Changing a nanobody against a DUF3577 domain protein

The target is a DUF3577 domain-containing protein from Gammaproteobacteria, possibly a single domain of it: MTTQTSTQYFNLHTTGIGYLNGIRQVQPKKGEPFWACRVAALTGSADKPEYRYFDMNIVGDETAKLVQRCQDAVEANKKVLISFVMSDLWVDTFTYSTNTQHHKKGDTGVALKGRLIRIKSIKIDGELRYQETRKDESA

The starting binder is a nanobody (VHH): QLQLVESGGGLVQAGGSLRLSCTASGSTYRMGWFRQGPGKEREFVASIRSSGDSTYYVDSVKGRFTISRDNAKNTLYLQMNSLKSEDTAVYYCAAIVLDDPSYEYHWGKGTRVTVSS

The predicted pose of the binder on its target:
Amino acid sequence: MTTQTSTQYFNLHTTGIGYLNGIRQVQPKKGEPFWACRVAALTGSADKPEYRYFDMNIVGDETAKLVQRCQDAVEANKKVLISFVMSDLWVDTFTYSTNTQHHKKGDTGVALKGRLIRIKSIKIDGELRYQETRKDESA
Amino acid sequence: QLQLVESGGGLVQAGGSLRLSCTASGSTYRMGWFRQGPGKEREFVASIRSSGDSTYYVDSVKGRFTISRDNAKNTLYLQMNSLKSEDTAVYYCAAIVLDDPSYEYHWGKGTRVTVSS
Repeated sequence: MTTQTSTQYFNLHTTGIGYLNGIRQVQPKKGEPFWACRVAALTGSADKPEYRYFDMNIVGDETAKLVQRCQDAVEANKKVLISFVMSDLWVDTFTYSTNTQHHKKGDTGVALKGRLIRIKSIKIDGELRYQETRKDESA
Repeated sequence: QLQLVESGGGLVQAGGSLRLSCTASGSTYRMGWFRQGPGKEREFVASIRSSGDSTYYVDSVKGRFTISRDNAKNTLYLQMNSLKSEDTAVYYCAAIVLDDPSYEYHWGKGTRVTVSS
């Protein structure tokens, strides 16, 4: 055996733009800590935009470093807009722990989940702060 | 359900000081202060992580305002010094809880601060 082909993976990807928040490090019961974030992804028309909230596990050291650089801006309530690629979209359920305006304690909620695998650009308060080098388009 | 109760607002002369307090009825991930001046949109003032070790301020209040929290009392504070007329606003306590995947702020009712010249 002189050469092995690399393992091929199926790409279930979702691309979009959205506001970054909820940057935190998560310590799982088993395994190493990982970074997570929440993205309010823009959908609908530009004059009546809507949001879909995705709770994302951050994959890869470069992506995690980019997100961590946004921590101060997010915590200072600046608008951090990312162009992103998410993989492996799935759904989890949870139980609301408190009453809110729209939900009662004990109600079942739905969380949209994914893996943040790539950030293509970052704007903070409308100013471009990061732009990916475009080498991935051929893949 | 999460409730946020502010206190400490009032009328104060320019250059003076006030201390705002906010008591939360439950655990929070992040707490902060926002304000809304006459005819203006609500704006961020300051925030603090639940651990208490990281604070963030809008540039216009840096060096004059100090955010802090007492986790044993579940209480958030904003010490406002060297107040200016442009600080006149309703100040809102705001919090984010992690078990709400919408990541929406929970808001208090606000406390009015008026800075007279």

The site spans target strands and loops around Asn21, Arg38 and Ser97, and a helix carrying Asp72 and Glu75. The binder meets the helix with Arg30, Phe44, Ser47, Arg49 and Tyr56, while its third binding loop, CDR3, reaches the strands and loops. Numbering is sequential along each chain and follows no antibody scheme. Every structure here, like every gain, loss or lack of effect, is computed rather than measured.

1. What do S47Y, at the edge of CDR2, and Y103L, in CDR3, do to the starting binder? Result: The design is predicted to bind worse. Originally, binder Ser47 hydrogen-bonds to the backbone of target Glu75, and binder Tyr103 lies against target Asn21, Gly22 and Arg38. The new design cannot be placed reliably, and neither change can be blamed alone. Both are dropped.

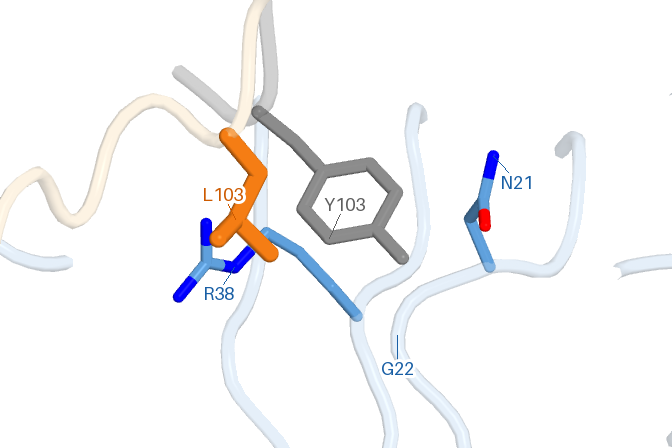
Y103L is laid onto the earlier pose near target Asn21, Gly22 and Arg38, with the old side chain gray, the new one orange and target residues blue. Each close-up shows one of several predicted models, with close polar atoms joined by dashes; the text goes by what most predictions agree on, which may be fewer bonds.

2. How does L98S, in CDR3, fare? Result: It is predicted to be neutral and is not kept. Binder Leu98 only grazes target Arg24 and Arg38, and serine makes no lasting contact, so there seems little to lose in this pose.

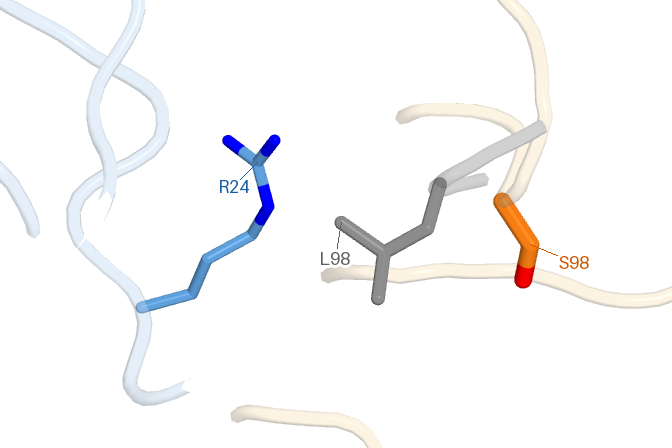
L98S is shown beside target Arg24.

3. What about Y103L alone? Result: The modelled interaction gets far stronger, making this the running best. Leucine gives up tyrosine's packing and backbone hydrogen bond with target Gly22 but still rests on target Asn21 and Arg38. Binder Leu98 now settles against target Arg24, so the smaller side chain may let the loop seat better. This also points to S47Y as the liability in design 1.

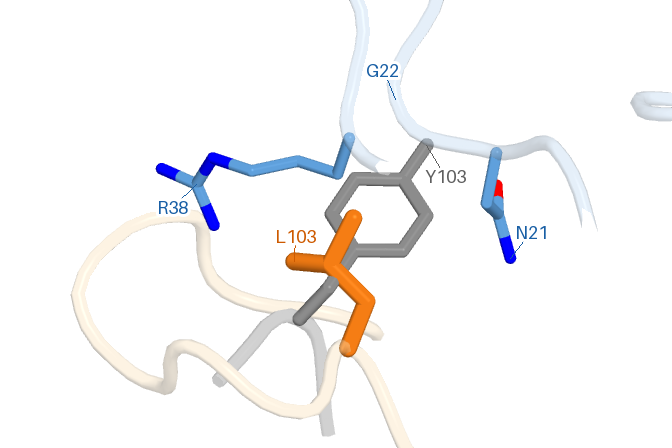
Y103L is shown with target Asn21, Gly22 and Arg38.

4. What follows from V97P, S102N and L103Y, all in CDR3? Result: They are predicted to be very damaging. In the running best, binder Val97 has no stable partner and binder Ser102 touches target Tyr53; the new design has no dependable pose. Undoing the leucine gain probably contributes, and proline may constrain the loop.

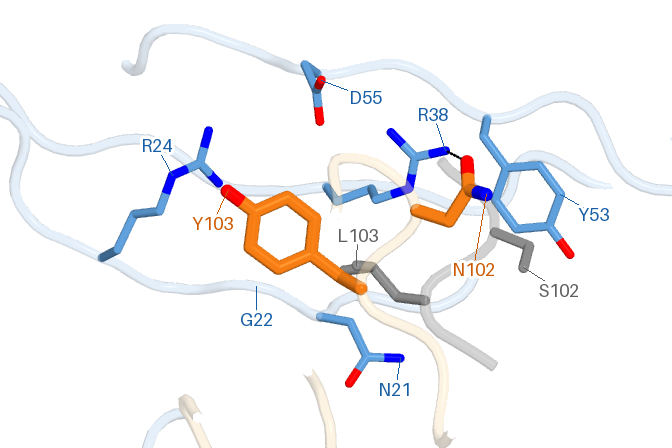
L103Y and S102N appear among target residues including Asn21, Arg38 and Tyr53.

5. How do R30D in CDR1 and L98K and Y105N in CDR3 compare? Result: The design is predicted to bind far worse. Binder Arg30, Leu98 and Tyr105 ordinarily hydrogen-bond to target Asn21, Arg38 and Asn77, respectively. The new pose is uncertain, but repulsion is plausible: aspartate would sit near target Glu75, and lysine near two target arginines.

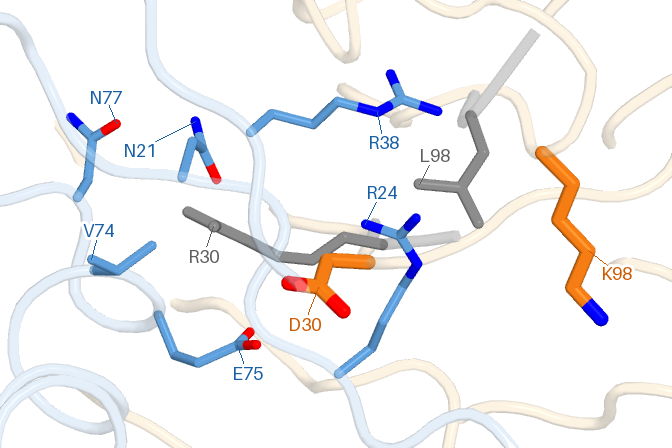
R30D and L98K are laid onto the earlier pose near target Asn21, Arg24, Arg38 and Glu75.

6. What do R49L in CDR2 and D100N in CDR3 do? Result: They are predicted to diminish binding greatly. Binder Arg49 lies against target Gln71 and forms a salt bridge with target Asp72, whereas leucine merely packs against target Glu75. Binder Asn100 gains a backbone hydrogen bond to target Arg38, but binder Tyr56 and Tyr105 lose hydrogen bonds. Weaker polar anchoring around the acidic helix is a likely cause.

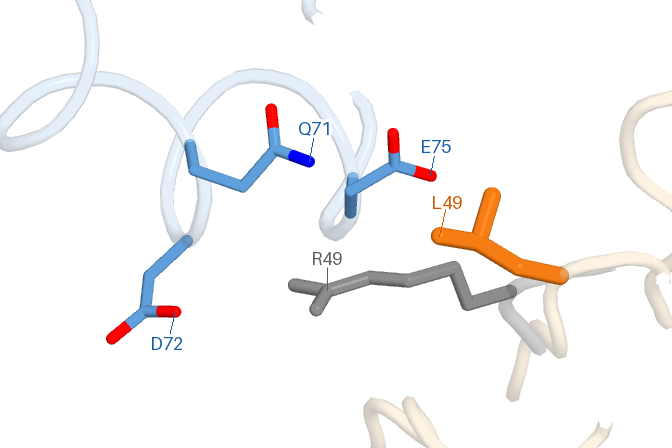
R49L is shown with target Gln71, Asp72 and Glu75.

7. What happens with S47H, L98W and P101L? Result: The modelled interaction gets much weaker. Binder His47 bonds to target Glu75 itself in place of its backbone, binder Trp98 adds contact with target Gly22, and binder Leu101 engages target Arg38 and Tyr53, which proline only brushes. Although binder Tyr29 loses its packing on target Gly22, the contacts do not explain so large a drop.

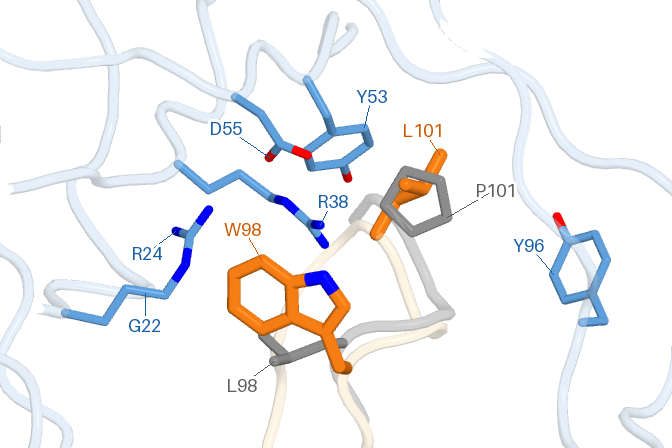
P101L and L98W appear with target residues including Gly22, Arg24, Arg38 and Tyr53.

8. What is the effect of D53G, in CDR2? Result: It is predicted to be tolerated, with no clear gain, and is not kept. Neither aspartate nor glycine holds on to the target, which probably explains the indifference.

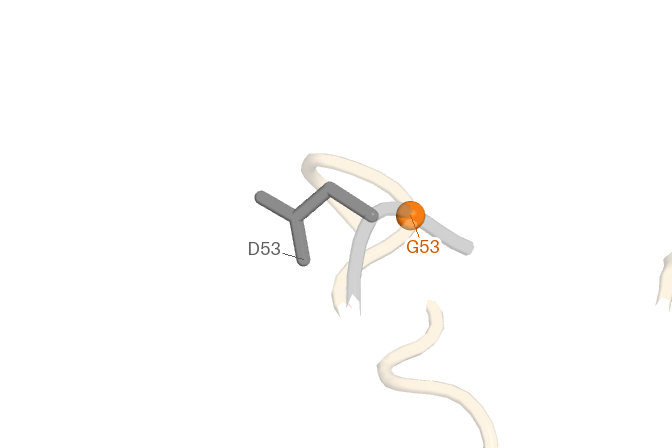
D53G is shown with no target residue near enough to draw.

9. How do Y29W in CDR1 and S51D in CDR2 fare? Result: They are predicted to be beneficial, and both join the running best. Tryptophan keeps tyrosine's contact with target Gly22 and trades a hydrogen bond to the backbone of target Ile23 for packing on target Arg24. Binder Arg49 now bonds to that backbone, while binder Tyr56 loses its bond to target Asp72. A broad aromatic ring suits an arginine neighbour, and binder position 51 has no steady contact either way, but neither change is tested alone.

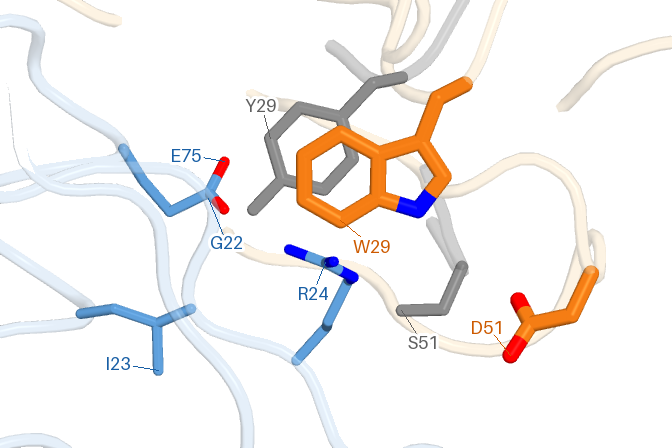
Y29W and S51D are shown with target Gly22, Ile23, Arg24 and Glu75.

10. What does L103W do? Result: The design is predicted to bind far worse. Tryptophan retains leucine's partners, reaches target Gly22 and hydrogen-bonds to target Asn21. However, binder Trp29 loses target Gly22 and binder Arg49 loses target Ile23, suggesting that the bulky ring displaces other parts of the interface.

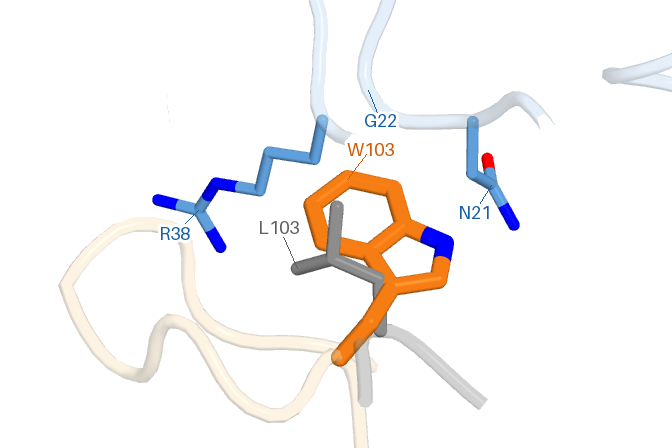
L103W is shown with target Asn21, Gly22 and Arg38.

11. What about D51S, S102N and L103Y together? Result: They are predicted to be strongly deleterious. No trustworthy pose shows what becomes of the contacts from binder Ser102 and Leu103 to target Tyr53, Asn21 and Arg38. Tyrosine at 103 is again a suspect, though S102N accompanies it here as in design 4.

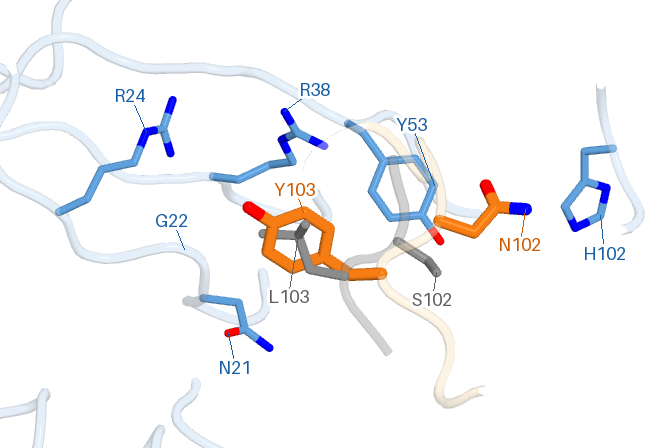
L103Y and S102N appear near target residues including Asn21, Arg38 and Tyr53.

12. How does V97T, in CDR3, compare? Result: The modelled interaction becomes far weaker. Valine rests against target Thr98 in the running best, while threonine finds no stable contact. The two are similar in shape, so this spot appears to prefer a methyl group to a hydroxyl.

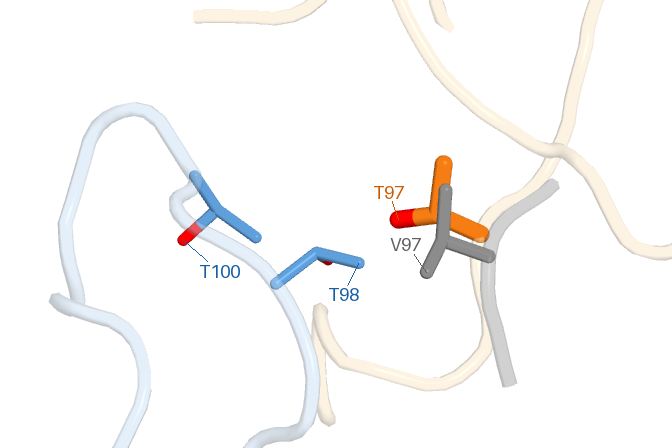
V97T is shown with target Thr98 and Thr100.

13. What follows from D99F, in the same loop? Result: It is predicted to be highly damaging. Binder Asp99 lies against target Phe94 and Tyr96 and hydrogen-bonds to both the backbone and side chain of target Ser97. A phenyl ring cannot make those bonds, which may be why no convincing pose emerges.

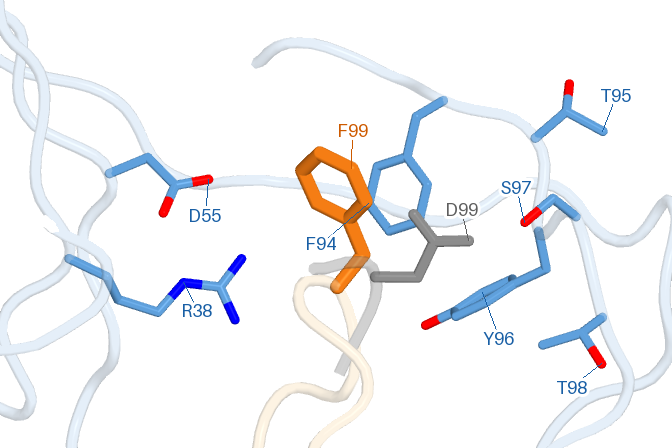
D99F appears with target residues including Phe94, Tyr96 and Ser97.

14. What is the effect of L98E? Result: It is predicted to diminish binding sharply. Leucine packs against target Arg24 while its backbone bonds to target Arg38; glutamate only skims target Ser97. Binder Trp29 and Asp99 also lose contacts. Despite the nearby positive charges, the position seems to need nonpolar packing in this pose.

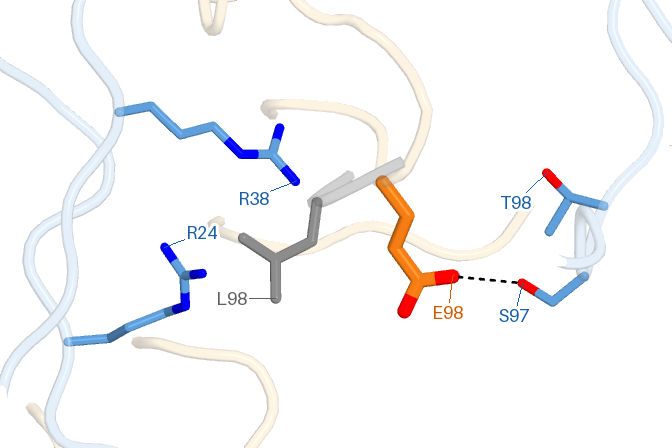
L98E is shown with target Arg24, Arg38, Ser97 and Thr98.

15. How do W29S and R49M fare? Result: The design is predicted to bind much worse. Its placement is unresolved, but serine is probably too small to cover target Gly22 and Arg24 as tryptophan does, and methionine cannot replace arginine as a hydrogen-bond donor to the backbone of target Ile23. Either loss could matter.

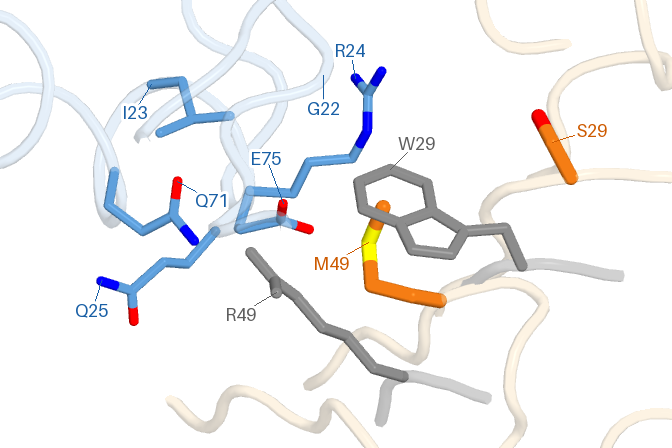
R49M and W29S appear with target residues including Gly22, Ile23, Arg24 and Glu75.

16. What do S50T in CDR2 and S102Q and H106S in CDR3 do? Result: They are predicted to boost binding greatly, and all are kept. Binder position 50 still has no steady partner, Gln102 meets target Tyr53 as serine does, and binder Ser106 gains a glancing contact with target Gln101. Elsewhere, binder Phe44 regains target Asn77, contacts around target Glu75 rearrange, and binder Pro101 leaves target Tyr53. The interface may seat better overall, but no single change can take the credit.

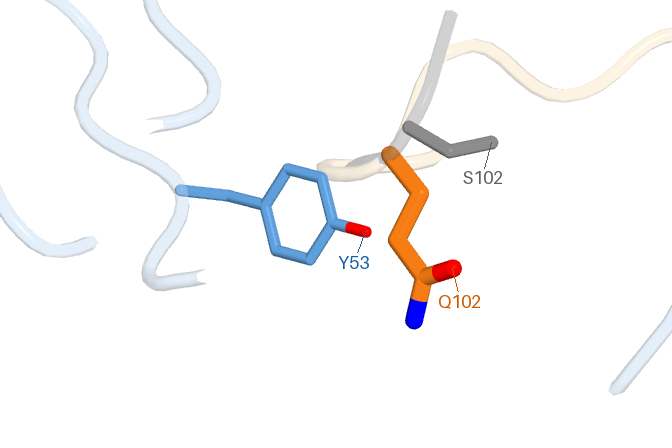
S102Q is shown beside target Tyr53.

The best design overall is design 16, carrying Y29W, S50T, S51D, S102Q, Y103L and H106S: QLQLVESGGGLVQAGGSLRLSCTASGSTWRMGWFRQGPGKEREFVASIRTDGDSTYYVDSVKGRFTISRDNAKNTLYLQMNSLKSEDTAVYYCAAIVLDDPQLEYSWGKGTRVTVSS

It is predicted to bind far better than the start, with a confidently modelled interface.

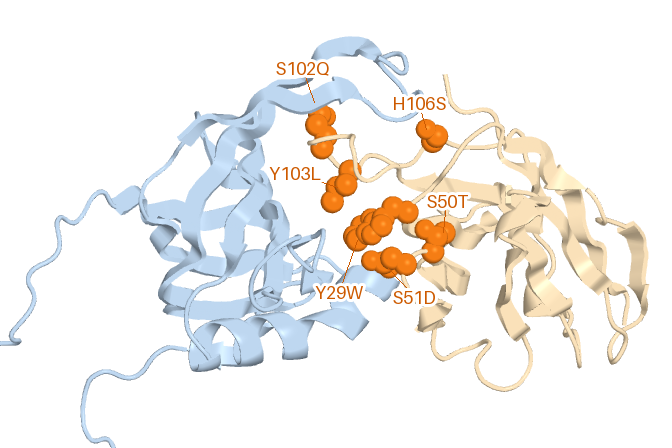
The final complex shows the target in pale blue, the binder in pale orange and side chains that differ from the start as orange spheres.

Against this target, the predictions favor a CDR3 with moderately sized nonpolar side chains: Val97 against target Thr98 and Thr100, Leu98 against target Arg24, and Leu103 against target Asn21 and Arg38. Binder Asp99 supplies hydrogen bonds to target Ser97. On the less direct evidence of combined changes, they also favor a large aromatic at binder position 29, a small serine at 47, and arginines at 30 and 49 to pair with target Glu75. Binder Phe34, Phe44 and Tyr56 cover the helix and adjoining target Asn77 but are never varied. The predictions argue against aromatics at binder positions 99 and 103, threonine at 97, glutamate at 98, and bulk that adds local contacts at the expense of others.